# Nanobody design review: PilT protein domain protein

Target, the PilT protein domain protein from Actinomycetes: MITRTVLLDTNALLWLTAAPNKMSPQVLELLATPSTELVVSAASAWEVSIKTNTGKLPGGQALLSVWDETISNLRAETIAIDSADAIMAGALPWPHRDPFDRMLITQAARRALTLATSDPIMIQGALSPTIDTRRDT

Starting nanobody, numbered sequentially rather than by an antibody scheme: EVQLVESGGGLVQAGGSLRLSCVASGITLGDNPLAWYRQPPGNERDWVATIIRSFTFYADSVKGRFTVSRDNAKNTLYLQMNSLEPEDTATYYCWDKPYDIWGQGTLVTVSS

A model of the two together, with the target as the first chain:
Amino acid sequence: MITRTVLLDTNALLWLTAAPNKMSPQVLELLATPSTELVVSAASAWEVSIKTNTGKLPGGQALLSVWDETISNLRAETIAIDSADAIMAGALPWPHRDPFDRMLITQAARRALTLATSDPIMIQGALSPTIDTRRDT
Amino acid sequence: EVQLVESGGGLVQAGGSLRLSCVASGITLGDNPLAWYRQPPGNERDWVATIIRSFTFYADSVKGRFTVSRDNAKNTLYLQMNSLEPEDTATYYCWDKPYDIWGQGTLVTVSS
């Protein structure tokens, strides 16, 4: 009935592309369903680049080298960060200070996207529906 | 049971005003993050406004014309819509963060 459009947080993207066994089987099936539209943010590319270059993401260099192909193979839409995203993300009355997380919950809210995440802090802070990628639905 | 019920929709001429209500039962809205979304005929759901405690955020297309507010004594979320345009025609839904639930929607039709 309703097509589900899902914004992947950075970890959900990494799990889906490189470690799908960490995701609950039911969520993996939902995200793989053709009627589920996947969205990936520029914020995640930025976060992956930072973590790779600080040594905090093993395998990040390989992912970055084929980033566009990986997104295309998921049939995911990409979204950029615009000024309205940034202004709202900065203004959130949320004590969690991670700028990537604030950007992701903002972009999901502003675009009516469901946010897929395994992070309890993101689930608590989200301003749109969430899918907990660790739990069967 | 937990339920959200939207009301206040109807037919209005361009330039007119409407106030939508979203009444919660089975839960207390309190300071919960709450939002209004709308679905134009034949289109996907669009974000309209979010309220977090006393902070409000609006889509660019409605900023300056729409105001979101809540009345905790009545357990109700409101959307005051002024200077309505035909492009505001949609079914309007409220959404409640803690329960991740939607109402059934209320139709707003803006005629020229």

All structures and changes in binding described here were predicted, and none was measured.

## I52T/R53K/D100N

The candidate I52T/R53K/D100N ranked far worse than the starting design. In CDR2, I52 had rested against target P93 and L127, while threonine reached only P93. R53 had touched target P93 and hydrogen-bonded to its backbone, but lysine found no lasting partner. In CDR3, N100 only grazed target P129, where aspartate had sat closely. A new hydrogen bond from binder K97 to the backbone of target Q124 evidently did not compensate.

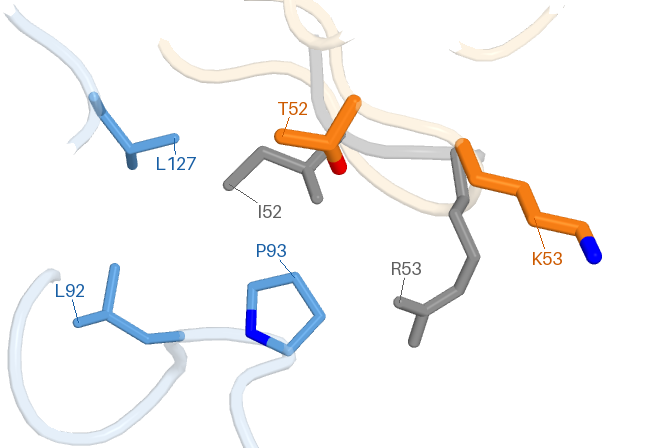
I52T and R53K near target L92, P93 and L127, with old side chains in gray, new ones in orange and target residues in blue. Only one of the repeated predictions is pictured each time, with dashes for its possible hydrogen bonds; the description keeps to bonds found in a majority of the models.

## I52F/F55W/K97A

The calculation strongly disfavored I52F/F55W/K97A. The nanobody could not be placed reliably, so its new contacts were unknown. Alanine lacked the amine of K97, a CDR3 residue that had hydrogen-bonded to the backbone of target I123, and the larger CDR2 side chains may have crowded target P93.

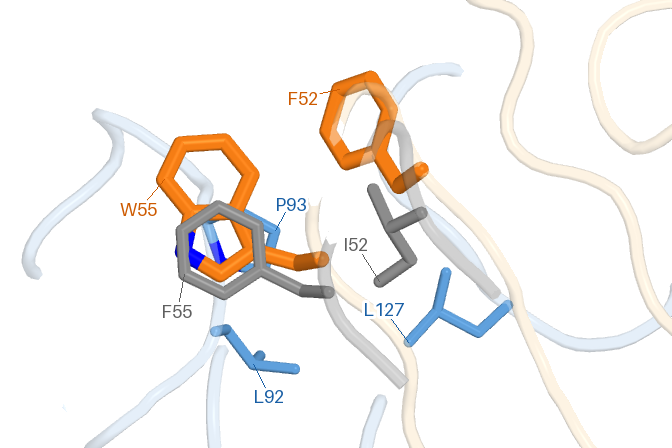
I52F and F55W with target L92, P93 and L127.

## I52A/K97R/D100T

With I52A/K97R/D100T, predicted affinity fell steeply. Again no dependable binding geometry emerged. Alanine offered less nonpolar surface for target P93 and L127, and threonine removed the charge at binder position 100. Arginine kept the positive charge at 97, although its broad guanidinium group may not have fitted where lysine met target I123.

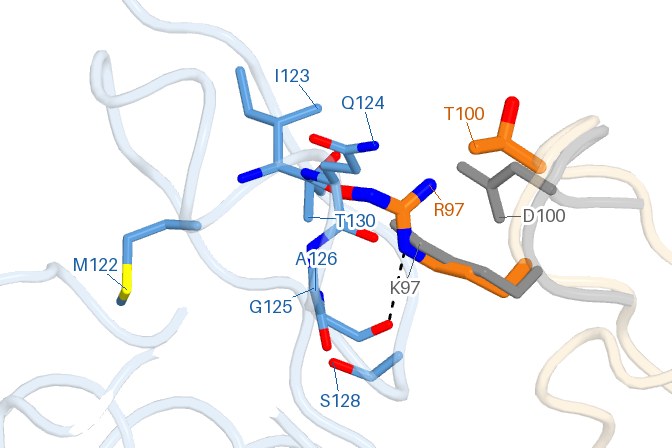
K97R and D100T beside target I123, Q124, A126, S128 and T130.

## D31N/N32D/L34S

The CDR1 replacements D31N/N32D/L34S ranked better than the start and became the working design. None of these positions held a steady contact with the target before or after. Elsewhere, binder F57 gained contact with target L92. A shift in CDR1 may have adjusted the neighboring CDR2, but the contacts did not establish a cause.

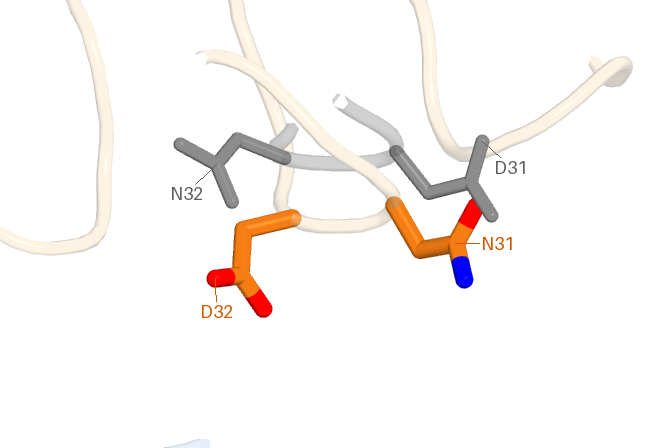
D31N and N32D, with no target residue near enough to be drawn.

## I52V/R53E

The modelled interface improved with I52V/R53E, and both replacements were carried forward. The shorter valine kept target P93 but gave up L127. Glutamate still lay against target P93 without arginine's backbone hydrogen bond, and binder F57 lost its own contact with that proline. These losses did not explain the gain, though they suggested that neither the reach to L127 nor the hydrogen bond was essential.

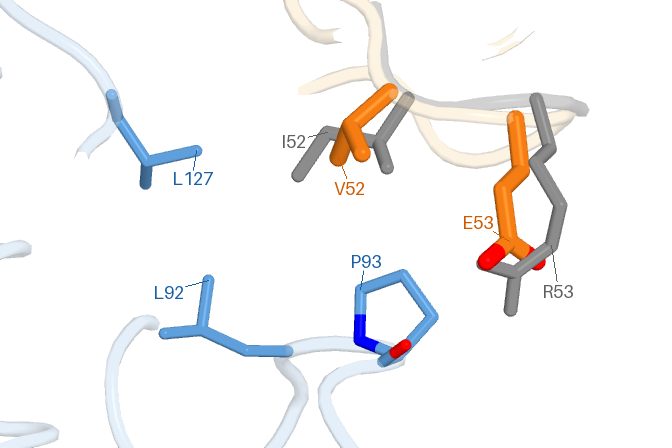
I52V and R53E near target L92, P93 and L127.

## F55V/W95I/K97Q

F55V/W95I/K97Q ranked below the working design. In CDR3, the broad ring of W95 had covered target L127, S128 and P129, whereas isoleucine met only P129. Q97 exchanged lysine's contacts with target I123, Q124 and A126 for L127 and S128, hydrogen-bonding to the S128 backbone. In CDR2, V55 stayed on target P93 while E53 lost it. Poorer coverage of the target's L127–P129 loop by position 95 plausibly contributed.

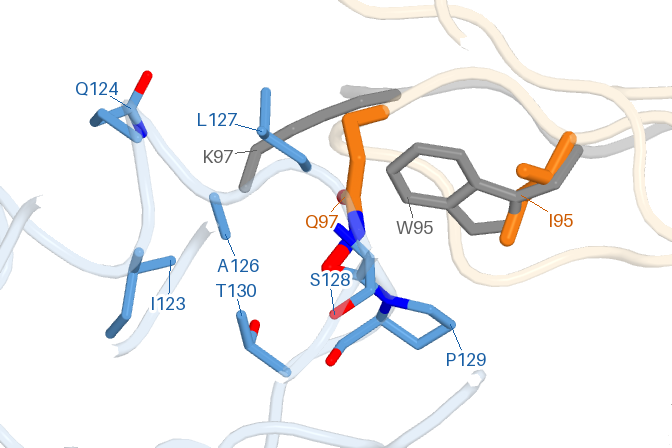
K97Q and W95I with target I123, Q124 and A126 through T130.

## V52L/D100N

Predicted affinity fell with V52L/D100N. Leucine touched target P93 just as valine had. In the working design, D100 lay against target P129 and hydrogen-bonded to the backbone of T130; asparagine kept only the P129 contact. A neutral amide is generally a weaker acceptor than a carboxylate, which may have mattered, although V52L could not be excluded. Binder K97 gained a bond to the backbone of target Q124 without rescuing the candidate.

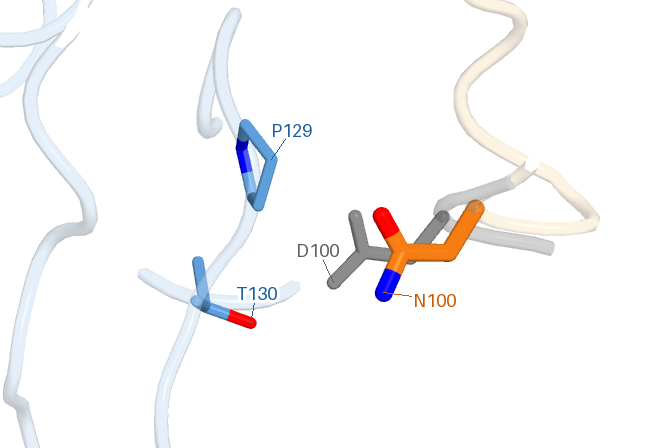
D100N beside target P129 and T130.

## F57I/W95Y/D100M

The modelled interface deteriorated sharply with F57I/W95Y/D100M. In CDR2, F57 had spanned target M88, A91 and L92, but isoleucine reached only M88. Y95 lost target L127, and M100 merely brushed target P129 and T130. Although binder K97 picked up target S128, framework Y37 lost its hydrogen bond to target A109, and binder W47 and E53 parted from target M88 and P93, respectively. Shrinking both aromatic residues may have unsettled the whole binding face.

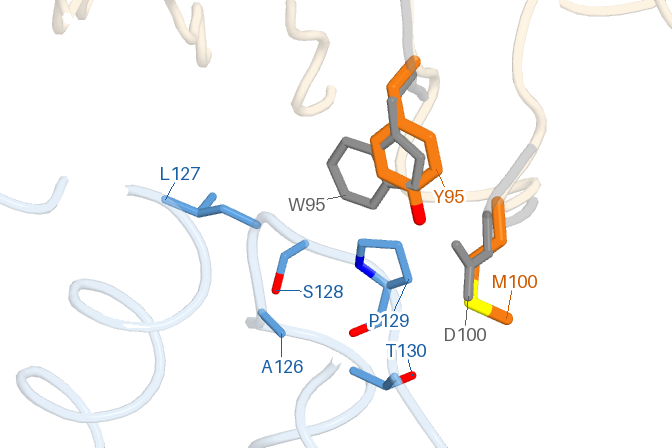
W95Y and D100M against target A126 through T130.

## F55V/W95Q/D100Y

F55V/W95Q/D100Y was disfavored by the calculation. The polar, flexible Q95 retained target P129 but lost L127 and S128. Y100 touched target P129 without aspartate's bond to T130, and framework W102 lost contact with that proline. Target P93 remained in contact with binder V55, regained binder F57 and lost binder E53. The weakened contacts around CDR3 seemed the likeliest cause.

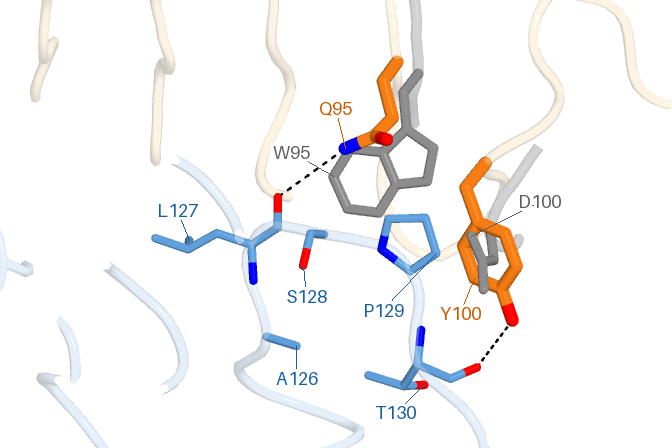
W95Q and D100Y with target A126 through T130.

## G30N/P98N/Y99H

Predicted affinity rose with G30N/P98N/Y99H, which became the working design. Position 30 in CDR1 and positions 98 and 99 in CDR3 had no persistent target contact in either form. Nearby, binder K97 stopped packing against target A126, though it hydrogen-bonded to that residue's backbone in the new design. Replacing glycine and proline alters the shapes a loop can adopt, so an indirect effect was plausible, but the contacts left the gain unexplained.

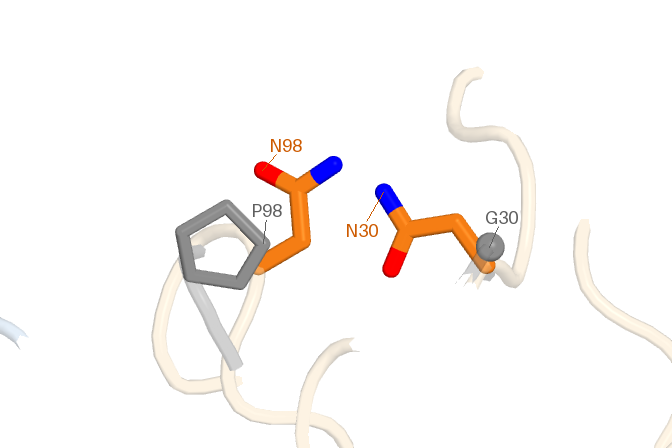
G30N and P98N, with no target residue close enough to appear.

## F55L/F57L/D100G

F55L/F57L/D100G ranked far below the working design. L55 preserved the contact with target P93, but L57 held only target M88, abandoning A91 and L92. G100, having no side chain, lost target P129. Leucine is hydrophobic yet lacks a flat ring, so shape may have mattered at position 57 as much as nonpolar character.

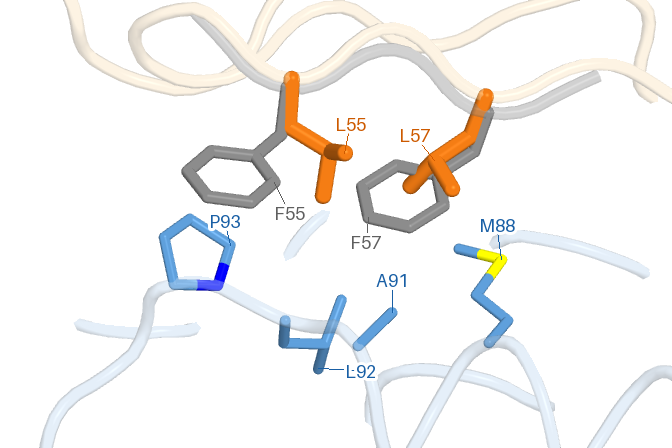
F57L and F55L near target M88, A91, L92 and P93.

## E53P/F57R/D100K

A large drop in predicted affinity followed E53P/F57R/D100K. Binder P53 and K100 made no sustained target contact, and R57 met only target M88. Binder F55 took up target M88, A91 and L92, while framework Y37 lost its bond to target A109 and framework W47 lost target M88. A charged side chain probably suited this nonpolar patch poorly, and the altered contacts suggested that the nanobody had shifted.

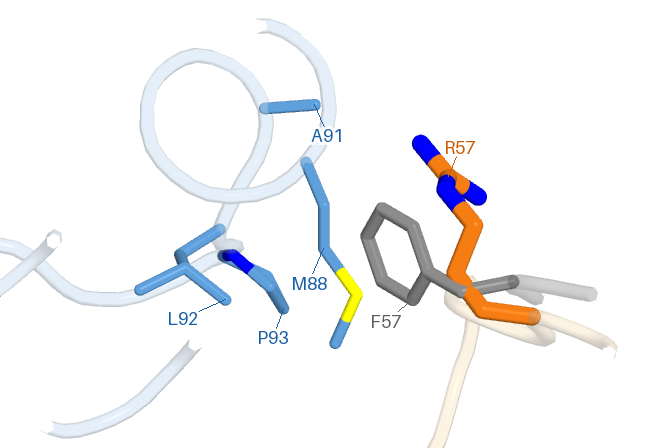
F57R facing target M88, A91, L92 and P93.

## P33E/E53Q/K97R

P33E/E53Q/K97R was heavily disfavored by the calculation. The complex was too uncertain for its contacts to be read. In CDR1, P33 had rested on target L127, so glutamate may have brought a charge against a nonpolar surface. Arginine may also have been unable to reproduce the hydrogen bonds from binder K97 to the backbones of target I123 and A126.

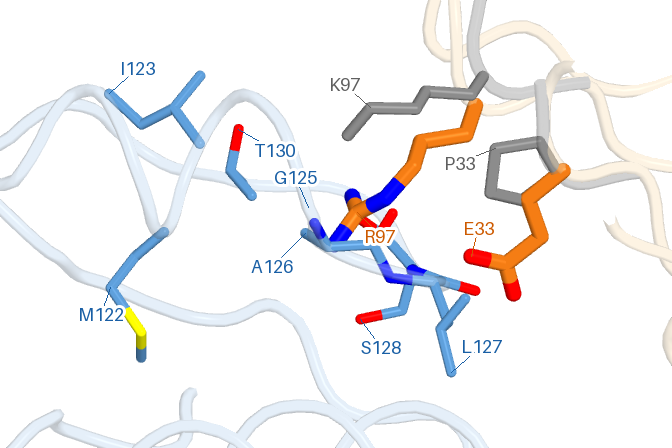
K97R and P33E laid onto the earlier design's pose, near target I123, A126, L127 and S128.

## F57W/K97F

The pair F57W/K97F ranked far worse than the working design. No trustworthy placement was obtained, leaving only inferences from chemistry. A phenylalanine side chain could not donate lysine's hydrogen bonds to the target backbone, and tryptophan may have been too large for the site formed by target M88, A91 and L92.

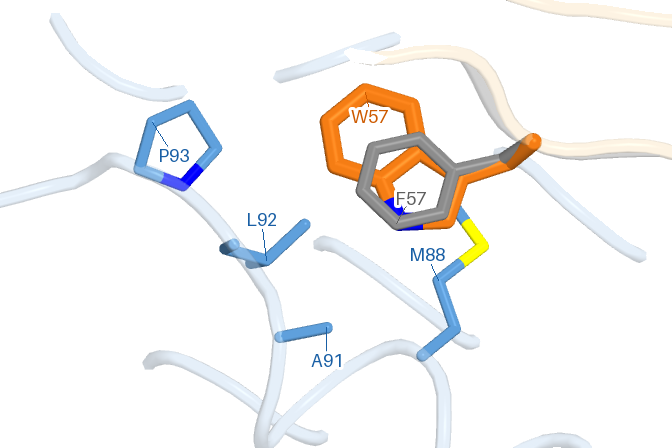
F57W superimposed on the earlier design's pose, with target M88, A91, L92 and P93.

## F55W/F57Y/D100N

With F55W/F57Y/D100N, the modelled interface deteriorated greatly. W55 still met target P93 and N100 still met target P129, but Y57 kept only target M88, and binder E53 came away from P93. Tyrosine's added hydroxyl may have been hard to accommodate near target A91 and L92, although the bulkier W55 or the lost charge at 100 could have shared responsibility.

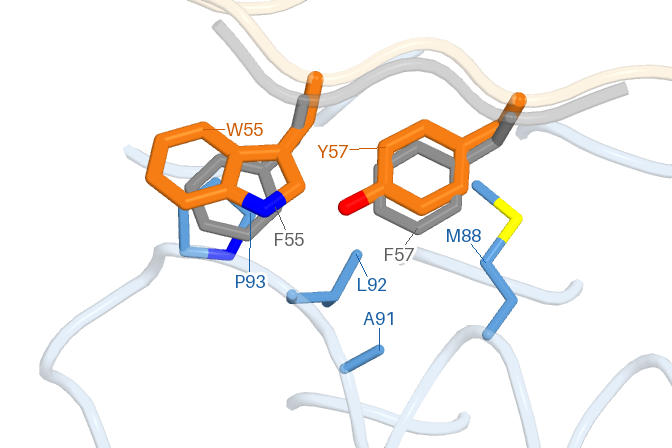
F57Y and F55W beside target M88, A91, L92 and P93.

## G30N/D31N/N32D/L34S/I52V/R53E/P98N/Y99H

The best design overall combined D31N/N32D/L34S, I52V/R53E and G30N/P98N/Y99H. It ranked far better than the start, and its interface was predicted with confidence.

Final nanobody: EVQLVESGGGLVQAGGSLRLSCVASGITLNNDPSAWYRQPPGNERDWVATIVESFTFYADSVKGRFTVSRDNAKNTLYLQMNSLEPEDTATYYCWDKNHDIWGQGTLVTVSS

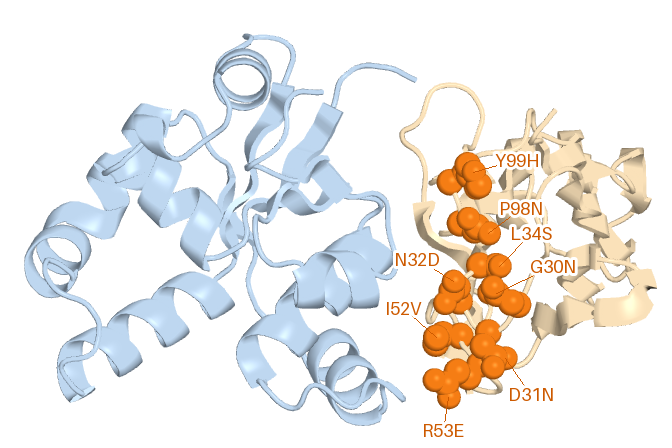
The whole final complex, with the target in pale blue, the binder in pale orange and side chains that differ from the start as orange spheres.

The predictions favored keeping the binder's aromatic residues on two largely nonpolar target patches. F57 covered target M88, A91 and L92, and every candidate that replaced it ranked far worse. W95 spanned target L127 through P129, and no smaller substitute reached L127. The predictions also favored K97, which hydrogen-bonded to the backbones of target I123 and A126, and D100 beside target P129. Because replacements always came in groups, each preference was an inference.

Around target P93, the favored binder combination was a compact V52, an acidic E53 and an aromatic F55, while binder P33 supplied nonpolar contact with target L127. The framework contributed through Y37 at target A109 and A112, W47 at target M88, A109 and R110, and W102 at target P129, although these positions were never varied.

The calculations argued against resizing or adding polarity to binder F57 and W95, against exchanging K97 even for arginine, and against removing the acid at 100. They favored changes at positions 52 and 53 of the kind retained here, together with CDR1 and CDR3 replacements outside direct contact, while the central contacting side chains stayed as they were.